# Side-chain swaps in a nanobody designed against YgiN

The target was the quinol monooxygenase YgiN from Jiangella, possibly a single domain of it, with the sequence: MSEPFIFVSNHRVKEGRLEELCRLCREYADFVEANEPRAMGFRLSIDDDGPRLSHIIVQPDAAAMDEHLKMAHERIGAALELVDTTSVEVYGQPGPLLAEALRHNADMGVPVAIASERLGGFARPVAA

The starting binder was a 112-residue nanobody (VHH): EVQLVESGGGLVQAGGSLRLSCVASGILTPHSFGAWYRQPPGNERDWVATIQPSNDTIADSVKGRFTVSRDNAKNTLYLQMNSLEPEDTATYYCWDRWMIIWGQGTLVTVSS

Predicted structure:
Amino acid sequence: MSEPFIFVSNHRVKEGRLEELCRLCREYADFVEANEPRAMGFRLSIDDDGPRLSHIIVQPDAAAMDEHLKMAHERIGAALELVDTTSVEVYGQPGPLLAEALRHNADMGVPVAIASERLGGFARPVAA
Amino acid sequence: EVQLVESGGGLVQAGGSLRLSCVASGILTPHSFGAWYRQPPGNERDWVATIQPSNDTIADSVKGRFTVSRDNAKNTLYLQMNSLEPEDTATYYCWDRWMIIWGQGTLVTVSS
């Protein structure tokens, strides 16, 4: 297995927007599943009390992550209107589009961590 | 093709005001999540402001002097610049979060 590229972000849900956000997130996840066959994993989760959204995506490489940004930009934008980003973490070397988005988050004071040196790891295929 | 086009730059005396516009063409959704950056001569691009549907953020260096707004019917973001100072001289760029694209820039020159 090649070295997966991992993106993690956390967000505070804006007041009164939780129901709308959950609907948009289900639609967004369905879109990615249907249209991005190279994505290795994709998770959107809301905490039990409902103020925090967590987003995890696992890609085969940085180029797949940049492709995701282009293909899903409308759905990403719609979700971002309903939350405030509180942190972003990247495991791998970001491509040019993601790097621009990370820079913007950092400019706004969002904690951004890029961990590009891999010390080890693996991903097992799921039996068909 | 999506393009961002900035306008409204020019020469202005210190203490004056300008309003910059950024029109998005070729996109289906309003330009609702964008930012203004500026690049002073010989320097890196600096973040100025971000506009979002429910809250805006402004860089400390221009807080109280610059404000942002949008007109969704015209698909346009604005940067209102008041009490301009010579250090505000820069090329001002619009950036769109949805498309992750830059405009070509508009030059603002503030004379003392």

The site was mostly helical, combining hydrophobic target residues (L69, L80, L97, A101, M108) with acidic ones (E81, E100, D107), the histidines H73 and H104, and K14 from a loop. The nanobody met it with all three CDR loops and with framework residues Y37, R45, W47 and W102. Numbering is sequential along each chain and follows no antibody scheme.

All structures and binding effects described here were computed, and none was measured. Each mutant was made from, and compared with, the best design up to that point, called the reference. Every swap was in the binder.

## 1. P30N and S32Y

In CDR1, P30 had no lasting contact with the target, while S32 lay against the target's E81 and hydrogen-bonded to it. The mutant ranked better and became the reference. N30 and Y32 only grazed E81, but binder W95 gained a hydrogen bond to the target's E100. The benefit may therefore have been indirect, and it could not be assigned to either swap.

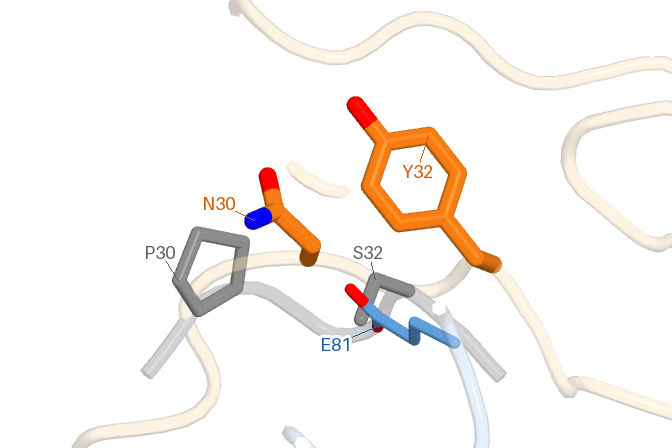
P30N and S32Y near target E81, with old side chains in gray, new ones in orange and target residues in blue. These views use one predicted model apiece and draw its polar contacts as dashes; the discussion ignores those that don't recur across predictions.

## 2. T50R

T50, in CDR2, hydrogen-bonded to the target's H104 and rested against both H104 and M108. With arginine there, the design ranked far worse and was discarded. No reliable binding pose emerged. A long, charged side chain probably could not fit the space that the compact threonine had occupied.

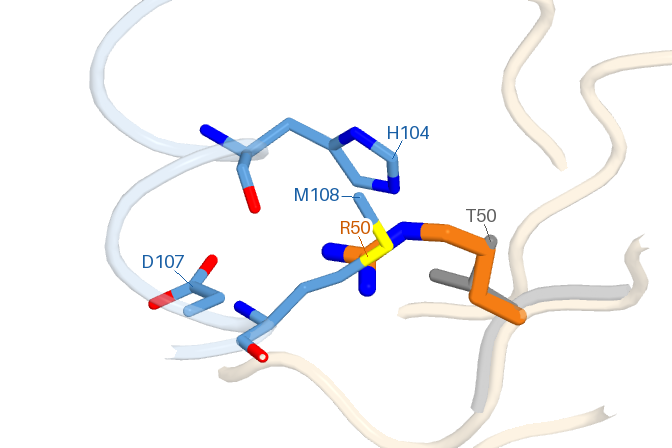
T50R laid onto the reference pose, with target H104, D107 and M108.

## 3. N30S, S54H and W98H

N30 in CDR1 brushed the target's E81, S54 in CDR2 brushed its K14, and W98 in CDR3 leaned on its E74 and G77. Predicted affinity was essentially unchanged, so the reference stayed. S30 made no persistent contact, H54 skimmed the target's R17, and H98 kept only G77. Unless the effects canceled, the tryptophan's contact with E74 was worth little.

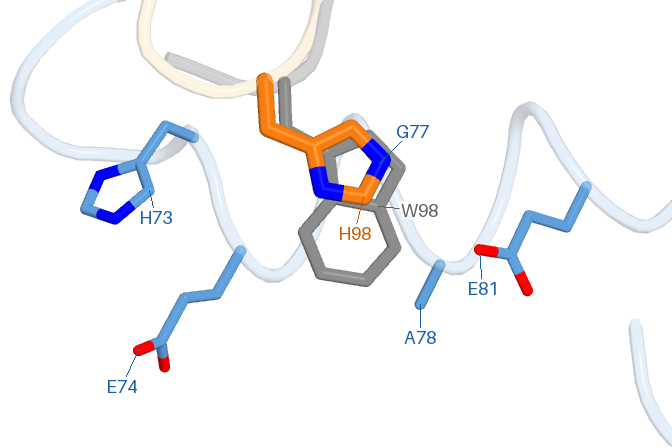
W98H beside target H73, E74, G77, A78 and E81.

## 4. N55E and I100F

N55 in CDR2 had no regular partner, whereas I100 in CDR3 sat against the target's L69, L97 and E100. This mutant ranked level with the reference and was not kept. E55 also lacked a partner. F100 retained both leucines and reached the target's A101 in place of E100, while binder W95 lost A101 and binder W102 lost its hydrogen bond to E100. The ring seemed to fit, with gains offset by losses.

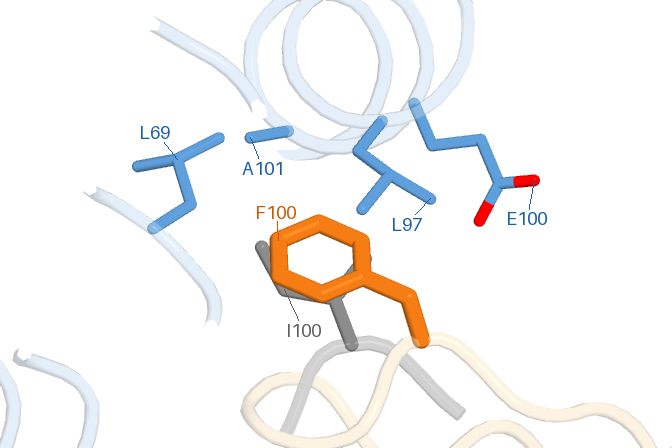
I100F among target L69, L97, E100 and A101.

## 5. F33Y, S54N and R97Y

F33 in CDR1 rested on the target's L80, S54 lightly touched its K14, and R97 in CDR3 hydrogen-bonded to its N105. Predicted affinity fell sharply, and the swaps were dropped. The complex could not be modelled with confidence. A hydroxyl pushed toward the hydrophobic L80, or the loss of the arginine's hydrogen bond, might have been responsible, but the swaps were not separated.

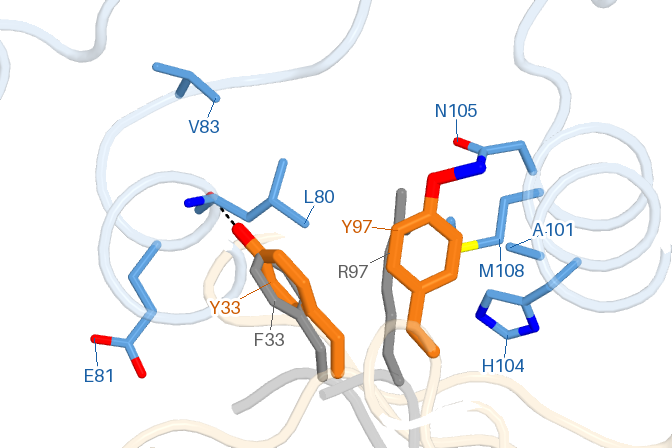
F33Y and R97Y, with target residues including L80, H104 and N105.

## 6. S54E and T57M

Both CDR2 residues were peripheral, with S54 just reaching the target's K14 and T57 its M108. The modelled interaction was about as strong as before, and the reference stood. E54 grazed the target's K14 and R17, and M57 still only grazed M108. Although the pairings were chemically sensible, they were probably too loose to matter.

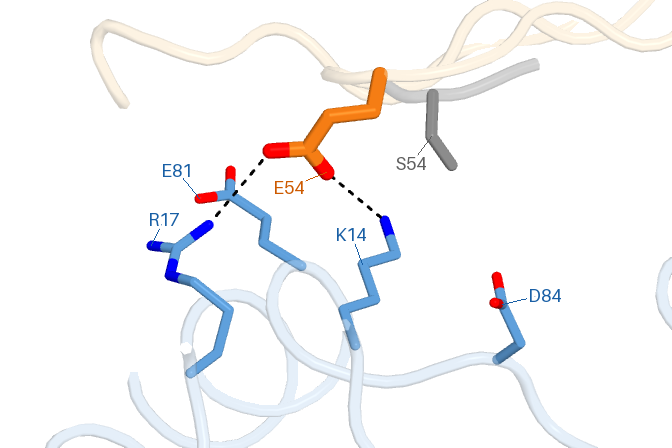
S54E near target K14, R17, E81 and D84.

## 7. F33L, T50G and P53Q

F33 lay against the target's L80, T50 held its H104 and M108, and P53 in CDR2 made glancing contact with its K14 and E81. The combination ranked far worse and was set aside. Its pose was too uncertain to interpret. Shrinking F33 and removing the T50 side chain plausibly cost both packing and a hydrogen bond, though a part for P53Q could not be excluded.

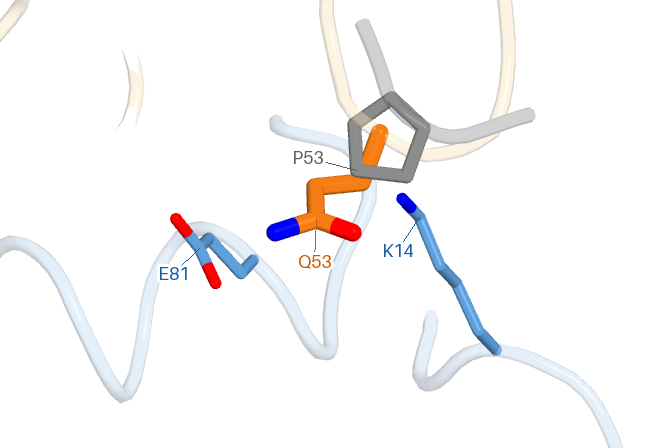
P53Q laid onto the reference pose, with target K14 and E81.

## 8. S54Y, R97F and W98Y

Before these swaps, S54 brushed the target's K14, R97 hydrogen-bonded to its N105, and W98 covered its E74 and G77. The modelled interaction became much weaker, and the reference was retained. No dependable pose was found. As in mutant 5, an aromatic residue had replaced R97, which cast suspicion on losing the arginine, although both mutants also changed position 54 and another residue.

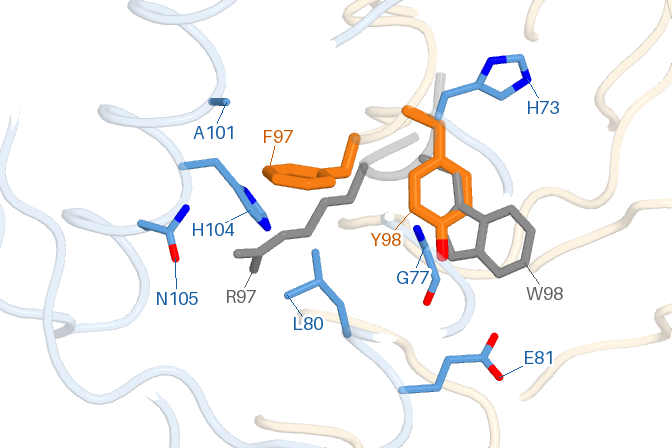
R97F and W98Y, with target residues including H73, G77, H104 and N105.

## 9. W98G

The indole ring of W98 lay over the target's E74 and G77. Removing it raised predicted affinity, and this mutant became the reference. G98 made only faint contact with the target's H73, so new contacts hardly explained the gain. Glycine may have relieved crowding or allowed CDR3 a more favorable backbone shape, which the histidine in mutant 3 might not have done.

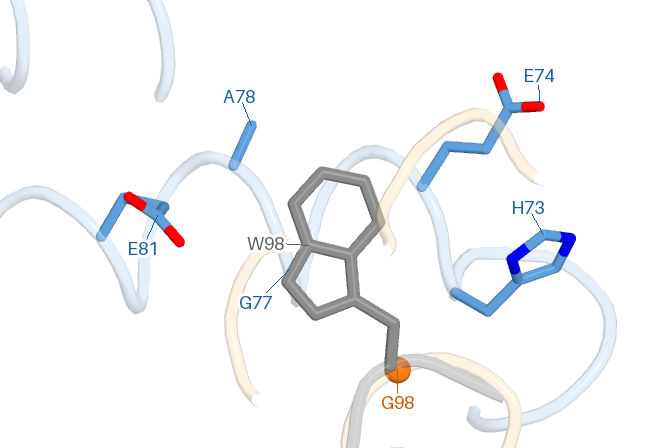
W98G beside target H73, E74, G77, A78 and E81.

## 10. T50S and Q52A

T50 was hydrogen-bonded to the target's H104 and nestled against H104 and M108, while nearby Q52 skimmed the target's K14, D84 and M108. The mutant ranked worse and was not adopted. S50 kept the hydrogen bond and M108 but no longer packed against H104. A52 had no stable contact, and binder Y32 lost the packing it had by then made with the target's E81. Threonine's methyl group may have mattered, but so may the glutamine.

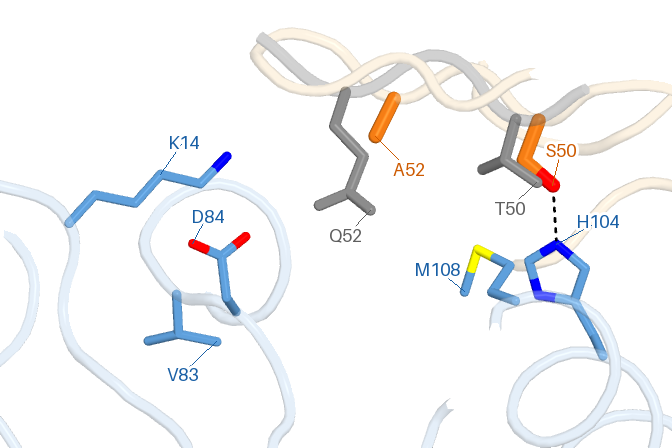
T50S and Q52A, with target K14, V83, D84, H104 and M108.

## 11. N30S

In the current reference, N30 just reached the target's E74. Serine made no appreciable difference to predicted affinity, and the asparagine stayed. S30 grazed the target's E81 instead, and binder Y32 eased off that residue. As mutant 3 had suggested, either small polar side chain appeared adequate at this edge.

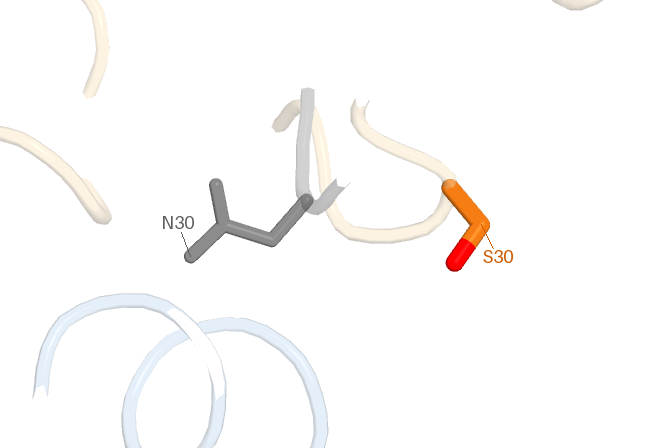
N30S, with the old binder laid onto the new pose and no target residue close enough to draw.

## 12. Y32W

Y32 in CDR1 leaned against the target's E81. The tryptophan mutant ranked about the same and was not carried forward. W32 touched E81 only lightly, so the larger ring apparently found no additional surface to use.

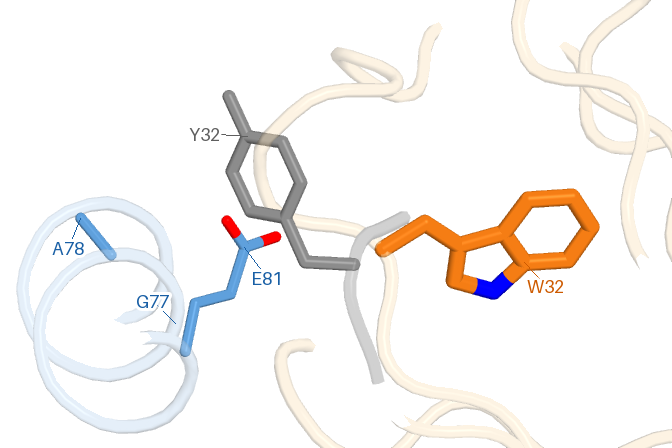
Y32W beside target G77, A78 and E81.

## 13. N30D and N55L

N30 lay at the margin of the target's E74, and N55 at the margin of its D84. Predicted affinity fell steeply, leaving the reference in place. Neither new residue held a contact, and binder R97 even gained a hydrogen bond to the target's N105, so the contacts did not explain the fall. Repulsion between D30 and the target's E74 and E81 was one possibility, and an exposed leucine replacing a polar loop residue was another.

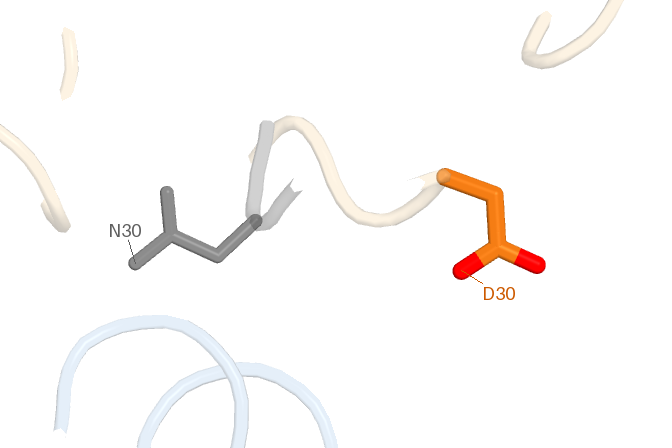
N30D, with the old binder laid onto the new pose and no target residue within drawing range.

## 14. I100G

I100 was in close contact with the target's L97 and E100. The modelled interaction got weaker with glycine, and the swap was rejected. G100 barely reached either residue. Since phenylalanine had been tolerated in mutant 4, this hydrophobic patch probably needed a sizable nonpolar side chain to cover it.

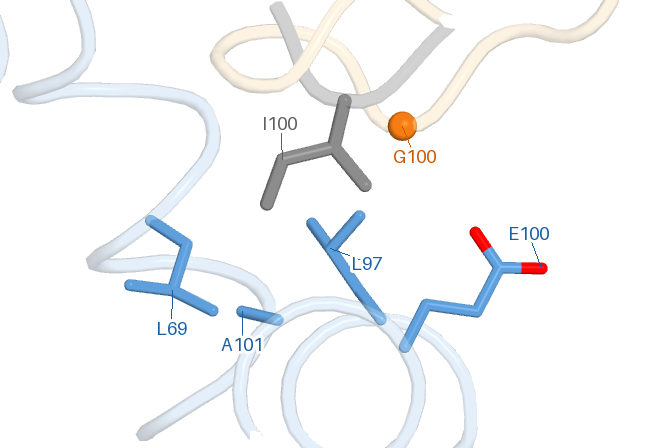
I100G, with target L69, L97, E100 and A101.

## 15. T29N and N55D

T29 in CDR1 rested against the target's E74, and N55 brushed its D84. The ranking scarcely moved, so neither swap was kept. N29 loosened the contact with E74, and D55 brought a like charge close to D84. Binder W102 gained packing against the target's E100, while binder Y32 lost its packing against E81. These shifts may have been minor or may have balanced out.

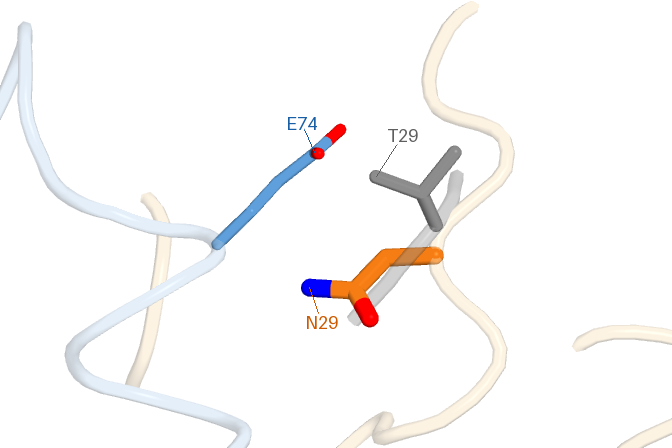
T29N beside target E74.

## 16. P53K

P53 in CDR2 sat against the target's E81. With lysine the modelled interaction grew stronger, and the mutant became the reference. K53 kept that contact and added a hydrogen bond to E81 through its backbone. Binder Q52 also gained a hydrogen bond to the backbone of the target's L80, and binder N55 gained one to its K14.

Proline has no backbone NH to donate, so replacing it probably supplied a donor and let the loop settle. The positive charge may also have suited E81. Glutamine offered the same NH in mutant 7, but the accompanying swaps at 33 and 50 could have masked any benefit.

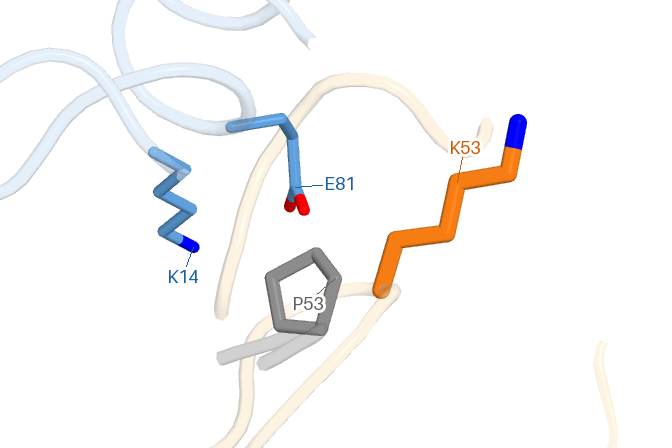
P53K with target K14 and E81.

## 17. G34M, D56T and I100F

G34 in CDR1 and D56 in CDR2 had no sustained target contacts, while I100 lay against the target's L69, L97 and E100. Predicted affinity rose, and all three swaps were kept. M34 and T56 remained out of contact, and F100 added the target's A101 to the isoleucine's partners. Binder R97 newly packed against A101 and H104 and hydrogen-bonded to H104. Meanwhile binder W95 lost A101, and binder S54 lost a hydrogen bond to the target's K14.

Fuller coverage of the hydrophobic patch was a plausible cause. However, I100F had brought no gain alongside N55E in mutant 4, so indirect effects of M34, T56 or the intervening swaps may have counted as well.

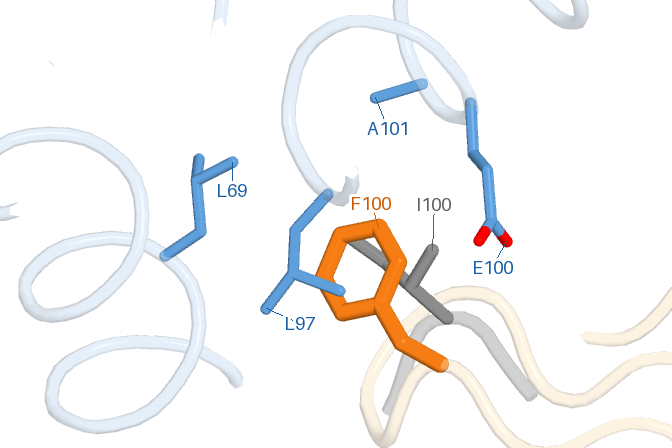
I100F in this mutant, among target L69, L97, E100 and A101.

## The best design and the preferences of the site

Mutant 17 was the best design overall. It carried P30N, S32Y, G34M, P53K, D56T, W98G and I100F, had a confidently modelled interface, and ranked far better than the starting nanobody.

Its sequence was: EVQLVESGGGLVQAGGSLRLSCVASGILTNHYFMAWYRQPPGNERDWVATIQKSNTTIADSVKGRFTVSRDNAKNTLYLQMNSLEPEDTATYYCWDRGMFIWGQGTLVTVSS

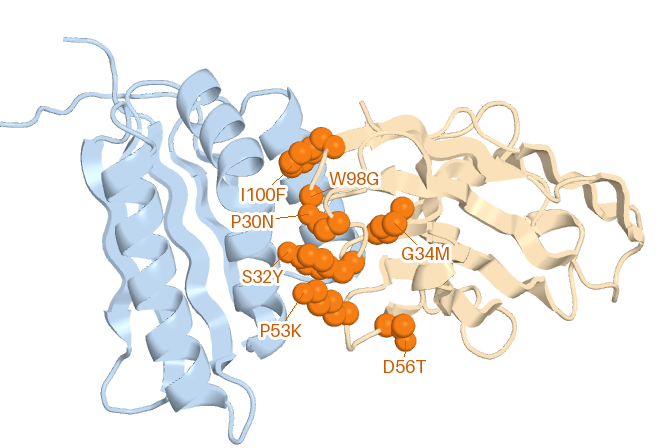
The whole final complex, with the target in pale blue, the binder in pale orange and side chains that differ from the start as orange spheres.

The predictions favored a binder that enclosed the target's H104, here with F33, Y37, T50, W95 and R97. Position 50 was best served by threonine, which offered a hydroxyl and compact packing. Position 100 called for a bulky hydrophobic residue, isoleucine or phenylalanine, over the target's L69 and L97. A non-proline residue at 53, with lysine the supported choice, let the CDR2 backbone engage the target's E81, and glycine was preferred to tryptophan at 98.

Other contacts came from binder residues that were never varied, so their importance remained untested. Y37 hydrogen-bonded to the target's D107, W47 covered D107 and M108, the R45 backbone bonded to R103, W95 and W102 bonded to E100, and M99 lay against H73.

The predictions argued most directly against arginine at 50 and glycine at 100. They also discouraged replacing F33, putting an aromatic residue at 97, and combining D30 with L55, although that evidence came only from mutants with several swaps. At the rim, serine at 30, tryptophan at 32 and longer side chains at 54 and 57 offered no predicted advantage.